Mutating a minibinder against diadenosine hexaphosphate hydrolase

The surface this binder covers on diadenosine hexaphosphate hydrolase, an enzyme from Bacillales, is mostly strands and loops, with a little helix. It mixes aromatic and aliphatic side chains with charges of both signs.

Target sequence: MRESKVWLAAGGIVVKGNEVLVVKKTYGGLKGKWSFPAGFVEPNETVDEAAVREVLEETGIVARVRQVAALRTGVIRKEISDNMIVFLMDYVEGDPQPQEGEIEIATFMPINDLLTDPLATEYIQIILPHIPTMSSYLVGESYVPDPIFGYSSYKIFT

Starting binder, 65 residues: RSARSLMFAVFHDGPEGDPVPKGDPEFIGDLEELKELLKDDPDMSDDFKALVNRLADELIAEQKQ

A model of the two together, with the target as the first chain:
């Protein structure tokens, strides 16, 4: 298996009441900042499944995908197409448990507190105001295409 | 930590945060660790490793300007 110059990542905004799940990473460009759980999509999963997995791995929280919330797309240094689909997700169960070695803090925080928090990134502050009023759109449904094409998982978001 | 998680943390996450201070030893250290982990990654092609190494070196050099 070879890595590509076209990246696909998934992130999750887990809503519990008026709060959302945020993390602080222990390294990298977002060290010490509030961000959403996120990571690269693996070969054996759909993009929404990657969001569920990353939320669980980084925070111990079980969450269910509601809909697409955002697309972040850019080109790194004219070399890499970097794409992330961010999902709006509903809390199902668990208490935040930061992933050892990767996550310093995992917690639910009120959206209103994050909007003015100096440790919250501009990126999440752009997205959060839309969450309370987001209409139901780009909701996923599983389908079974002709088996000859070999899909082990296949979903359409509309 | 893996090469993939460091790639995510230094390249993908960067635009969401504040600018990294020039010469930040922790950020340079993250880039150096990425380069080391790439050597041992069994799944990445030599061409992709070379690309990521070059991008990491460019960032390190810019941090030291």
């Amino acid at each position: 298996m070879r890595e590509s110059k076209v990246w696909l990542a998934a992130g999750g905004i887990v809503v519990k009441g008026n709060e959302v799940l945020v993390v602080k990473k222990t390294y990298g460009g977002l060290k010490g900042k509030w961000s959403f759980p996120a990571g690269f999509v693996e070969p054996n999963e759909t993009v929404d499944e990657a969001a569920v997995r990353e939320v669980l791995e980084e925070t111990g929280i079980v969450a269910r995908v509601r809909q697409v919330a955002a697309l972040r797309t850019g080109v790194i240094r004219k070399e890499i197409s970097d794409n992330m689909i961010v999902f709006l997700m509903d809390y199902v169960e668990g208490d935040p448990q930061p992933q050892e070695g990767e996550i310093e803090i995992a917690t639910f925080m009120p959206i209103n507190d994050l909007l003015t928090d100096p440790l919250a990134t501009e990126y999440i502050q752009i997205i959060l105001p839309h969450i309370p009023t987001m209409s139901s759109y780009l909701v996923g449904e599983s389908y079974v295409p002709d088996p000859i094409f070999g899909y082990s998982s296949y979903k359409i978001f509309t | 930590r893996s090469a993939r998680s460091l790639m995510f943390a230094v390249f993908h996450d960067g635009p969401e945060g504040d600018p990294v201070p020039k010469g930040d030893p922790e950020f340079i250290g993250d880039l150096e660790e990425l380069k080391e982990l790439l050597k041992d990654d069994p799944d990445m092609s030599d061409d992709f490793k070379a690309l990521v190494n070059r991008l990491a070196d460019e960032l390190i050099a810019e941090q030291k300007q």

The binder's helix 1 lies against target W7, Y27, F40 and R72. Helix 2 passes the target loop from Y27 to K31, and helix 3 runs along target E3 to W7 and R77 to I80. All structures and binding effects here come from computation, with nothing measured. Each mutant is made from the incumbent, the best design so far, and compared with it. Mutations always refer to the binder.

1. Problem: What does A9L, in helix 1, do to the starting design? Solution: It is predicted to be very harmful. Binder A9 rests against target Y27 and makes a backbone-to-backbone hydrogen bond with target G29. With leucine, no reliable bound structure emerges. The two backbones probably come too close here to admit a bulky side chain. The starting design stays.

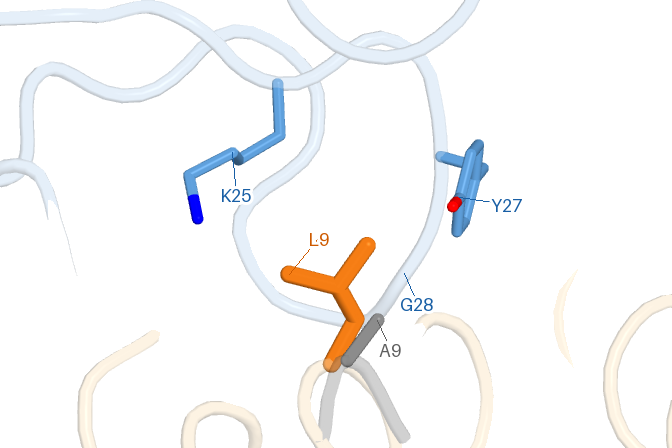
A9L beside target K25, Y27 and G28, with the old side chain gray, the new one orange and target residues blue. Throughout, dashed lines are the polar contacts of just the one model drawn; the description keeps to bonds found in a majority of the models.

2. Problem: How does F8Y, which adds a hydroxyl in helix 1, fare? Solution: Computed binding goes down. Binder F8 sits against target A9, A38, G39 and F40. Tyrosine hydrogen-bonds to the G39 backbone but leaves target A9, and binder H12 loses its side-chain hydrogen bond and packing with target R72. Fitting the hydroxyl into this nonpolar site may disturb the neighbors. F8 is retained.

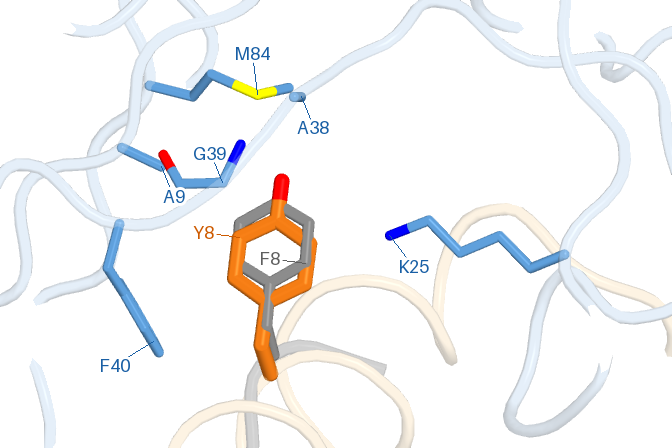
F8Y with target A9, A38, G39 and F40.

3. Problem: What happens with A9N, a polar choice in helix 1? Solution: The predicted effect is negative. Asparagine preserves alanine's contacts and adds hydrogen bonds to target K25 and Y27. However, binder S5 loses its hydrogen bond to Y27, and binder H12 loses its backbone hydrogen bond and packing with target R72. As with leucine, size is the likely difficulty, so alanine stays.

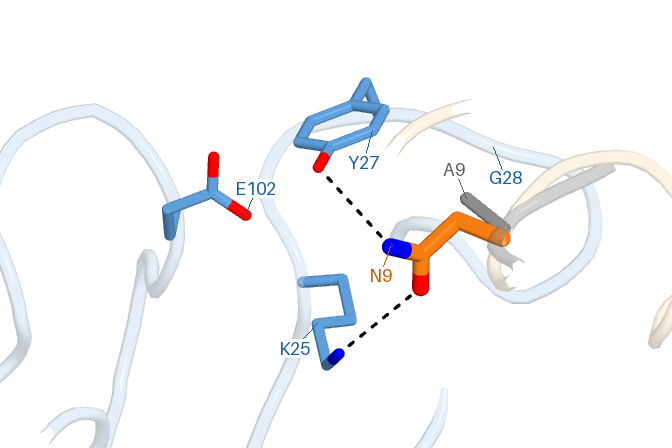
A9N with target K25, Y27, G28 and E102.

4. Problem: What comes of D30L+L59M, in helices 2 and 3? Solution: This mutant is expected to be a stronger binder. Binder D30 hydrogen-bonds to the backbone of target G28, whereas leucine lies against the ring of target Y27. Position 59 only grazes target R77, before and after. Covering the ring is a plausible source of the gain, but neither mutation is tested alone. Both enter the new incumbent.

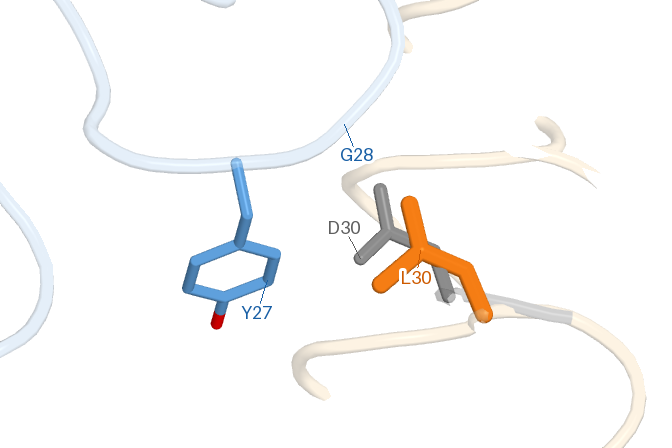
D30L with target Y27 and G28.

5. Problem: What is the effect of F48H, in helix 3? Solution: It is predicted to be helpful. In the incumbent, F48 touches target E3 and S4. Histidine instead nestles against target K5 and W7 and hydrogen-bonds to W7. Binder M7 also picks up target F40, although binder R4 loses its salt bridge to E3. A smaller ring able to hydrogen-bond seems to suit this partly polar site. The incumbent now carries D30L+L59M+F48H.

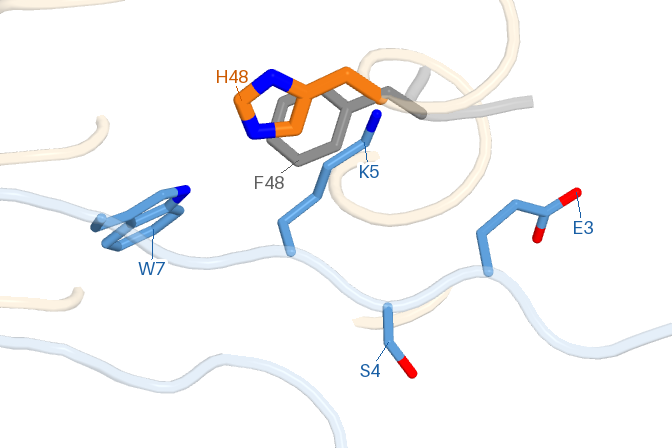
F48H with target E3, S4, K5 and W7.

6. Problem: Where does E16W+L30D, in helices 1 and 2, take the design? Solution: Computed binding falls. Tryptophan spreads over target E122, Y123 and I126 but forfeits the salt bridge from binder E16 to target R72. Aspartate at binder position 30 gives up target Y27 and returns to the G28 backbone. Either loss could be responsible, and the pair is dropped.

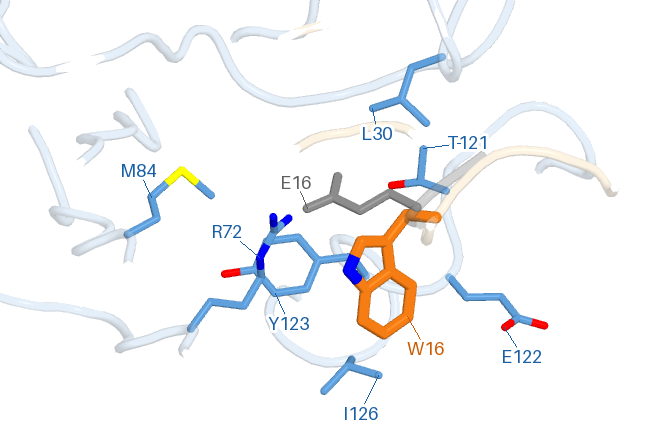
E16W with target R72, E122, Y123 and I126.

7. Problem: Does L55I, a swap of isomers in helix 3, matter? Solution: It is predicted to be harmless, with no clear gain. Both side chains lie against target R77 and I80, which suggests that nonpolar bulk matters more here than the position of the branch. The incumbent keeps leucine.

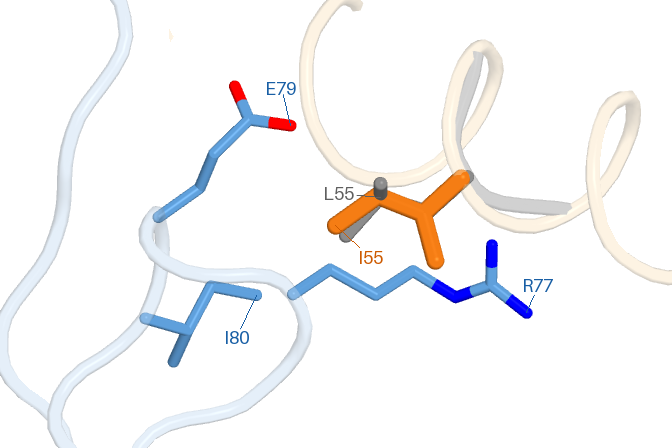
L55I with target R77, E79 and I80.

8. Problem: How does R1W+H12R, at the N-terminus and in helix 1, compare? Solution: The predicted effect is strongly negative. Binder position 1 touches target Y27 either way. Binder H12 hydrogen-bonds to target R72 and D82 and lies against M84. Arginine forms a salt bridge with D82 but loses the hydrogen bonds to R72 and brings a positive charge near it. Binder A9 also loses its backbone bond to target G29. H12R is the likelier cause, though it is not isolated, and neither mutation is kept.

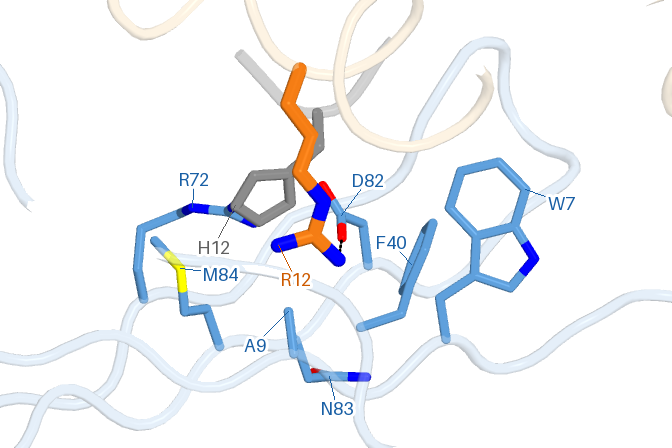
H12R with target F40, R72, D82 and M84.

9. Problem: What follows from L51Y+E62L, both in helix 3? Solution: This mutant is expected to be a much weaker binder. Binder L51 fits among target E3, S4, K5, E79 and I80. Tyrosine leaves E3 and E79 and hydrogen-bonds to the S4 backbone and to W7, while binder H48 loses its hold on W7. Meanwhile, E62L removes a salt bridge to target R77. Crowding and the lost charge may both contribute. The incumbent stands.

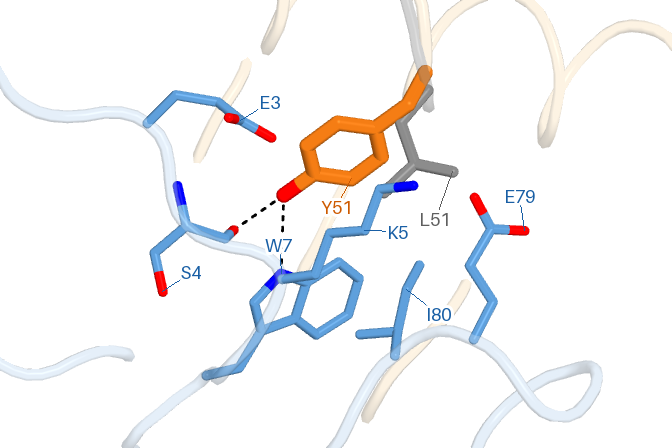
L51Y with target S4, K5, W7 and I80.

10. Problem: What does E16F do on its own in helix 1? Solution: It is predicted to be harmful. Phenylalanine keeps contact with target Y123 and lies against target R72, but it cannot form glutamate's salt bridge. A ring beside the arginine appears to be a poor substitute for an opposite charge, and E16 remains.

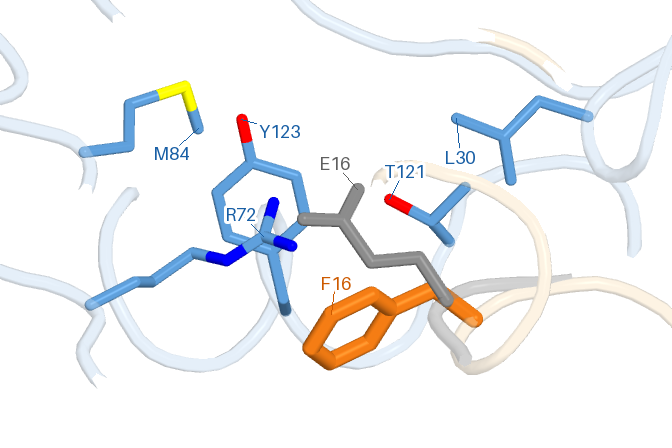
E16F with target R72 and Y123.

11. Problem: What is the result of E62R, near the end of helix 3? Solution: Computed binding goes down. The salt bridge to target R77 gives way to two positive charges close together, which probably repel. Farther off, binder M7 no longer rests on target F40, nor binder H48 on target W7. Glutamate is kept.

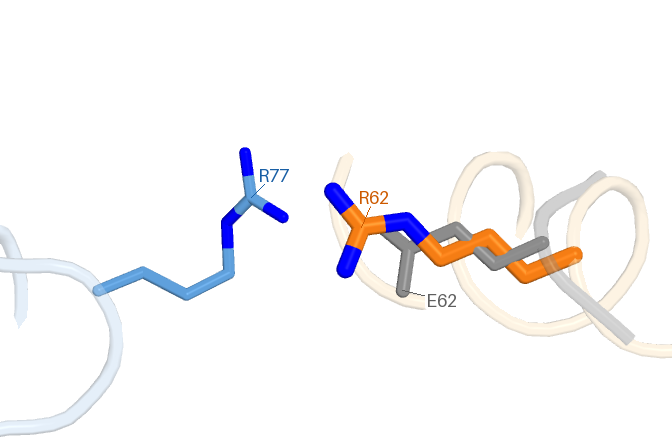
E62R with target R77.

12. Problem: How about R1K+F11M, at the N-terminus and in helix 1? Solution: The predicted effect is neutral. Lysine touches target Y27 as arginine does. Methionine holds on to target W7 but lacks phenylalanine's contact with target I76. Binder M59 now reaches target R77, while binder H48 stops packing against W7. The mutations may each matter little, or they may offset one another. Neither is carried forward.

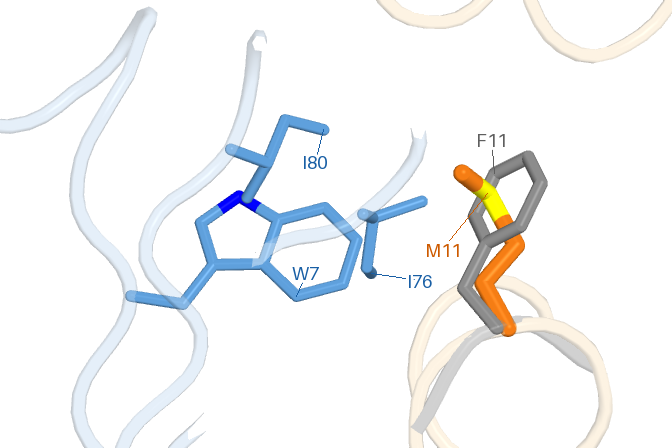
F11M with target W7, I76 and I80.

13. Problem: Where does L51H, in helix 3, leave the design? Solution: The mutant is expected to be a weaker binder. Histidine keeps target K5 and I80 and hydrogen-bonds to target E79, but it leaves E3 and S4. As in the mutant containing L51Y, binder H48 loses both its hydrogen bond and its packing with target W7. A rigid, polar ring at position 51 may unsettle this neighbor one helical turn away. Leucine stays.

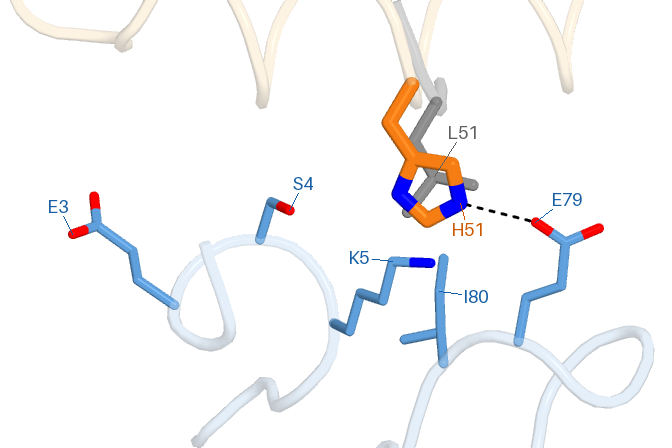
L51H with target K5, E79 and I80.

14. Problem: Does D18E, in the loop after helix 1, make a difference? Solution: Computed binding is about unchanged. Glutamate preserves the salt bridge to target K33, though not aspartate's packing against it. A loop and a flexible lysine can presumably accommodate either length of acid. The incumbent retains D18.

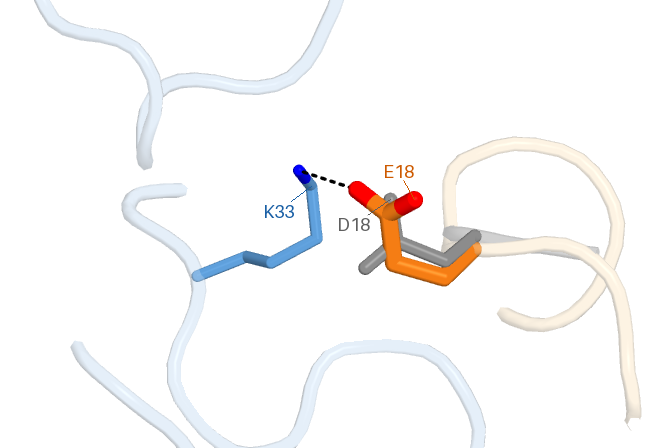
D18E with target K33.

15. Problem: What does E16Y bring to helix 1? Solution: The predicted effect is strongly negative. Tyrosine lies against target R72 and Y123 and hydrogen-bonds to R72, but the salt bridge is gone. Every mutant with an aromatic here loses that bridge and falls behind, which points to a need for the charge. The contacts do not explain why tyrosine costs more than phenylalanine. E16 stays.

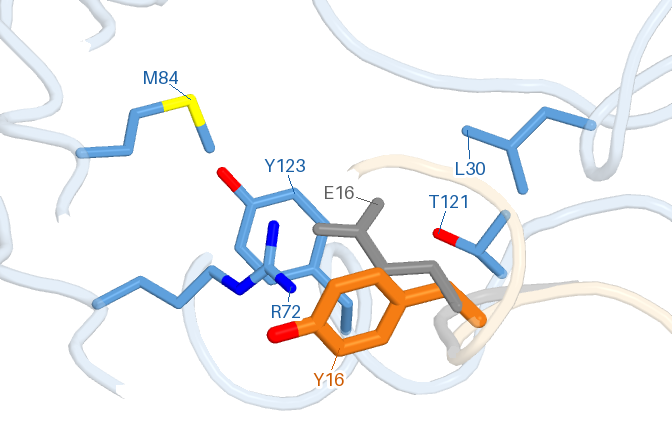
E16Y with target R72 and Y123.

16. Problem: What happens when D47N removes a charge from helix 3? Solution: It is predicted to be harmless. Binder D47 touches target E3 without a salt bridge or hydrogen bond, and asparagine has no lasting contact with the target. That touch apparently contributes little. With nothing gained, the incumbent is unchanged.

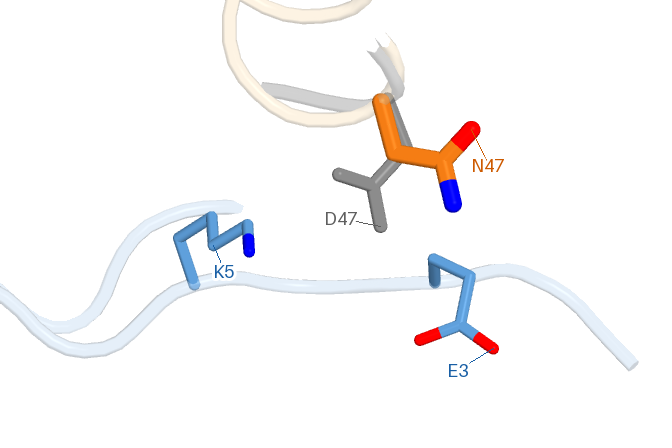
D47N with target E3 and K5.

17. Problem: How does H48Q, in helix 3, turn out? Solution: Computed binding drops. Glutamine touches only target S4, giving up histidine's packing against K5 and W7 and its hydrogen bond to W7. Farther along, binder L51 loses target E79, and binder L55 and E58 lose target R77. Since histidine outdoes both phenylalanine and glutamine, the site seems to favor a ring and a hydrogen-bonding group together. H48 is retained.

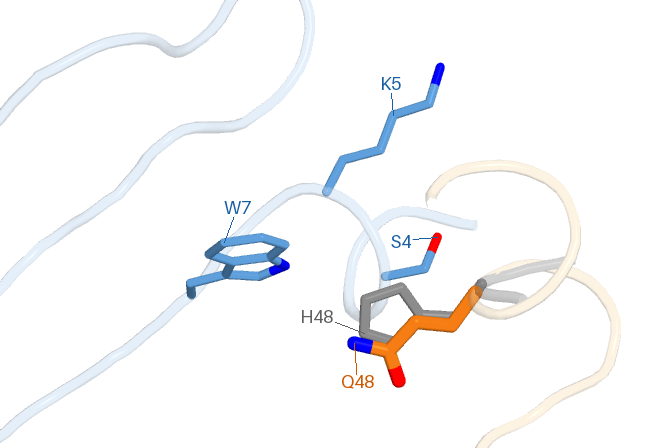
H48Q with target S4, K5 and W7.

The best design overall is mutant 5, which carries D30L+F48H+L59M. Its modelled interface is confident, and it is expected to be a much stronger binder than the starting design.

Final sequence: RSARSLMFAVFHDGPEGDPVPKGDPEFIGLLEELKELLKDDPDMSDDHKALVNRLADEMIAEQKQ

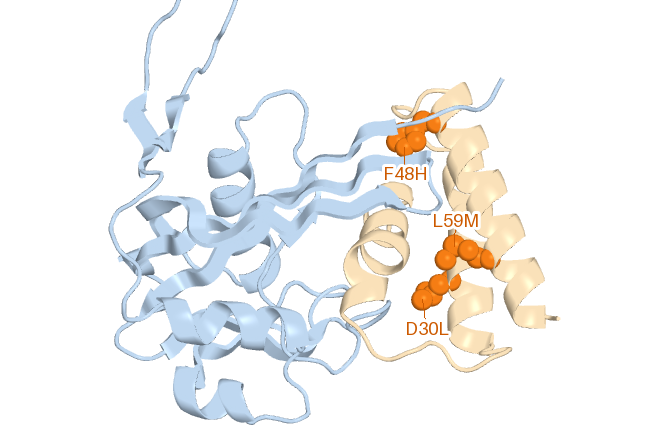
The whole final complex, with the target pale blue, the binder pale orange and the side chains that differ from the start as orange spheres.

What does this target want from a binder? In helix 1, the predictions favor phenylalanine at position 8 against target A38 to F40, and a small alanine at position 9, where the binder meets the backbone of target G29. They favor glutamate at position 16 to pair with target R72. Histidine at position 12, linking target R72 and D82, also looks worth keeping, though it is changed only as part of a pair.

In helix 3, they favor histidine at position 48 against target W7, leucine at 51 between target K5 and I80, and an acid at 62 facing target R77. Leucine or isoleucine serves at binder position 55, either acid serves at loop position 18, and position 47 need not be charged. Leucine at binder position 30, over target Y27, is favored in combination with methionine at 59.

The predictions argue against larger side chains at binder position 9, a hydroxyl on the ring at 8, aromatics at 16, polar rings at 51 and positive charges next to the target's arginines. They also show that a new hydrogen bond is no guarantee of progress, since F8Y, A9N, L51H and E16Y each make one, give up existing contacts and lower computed binding.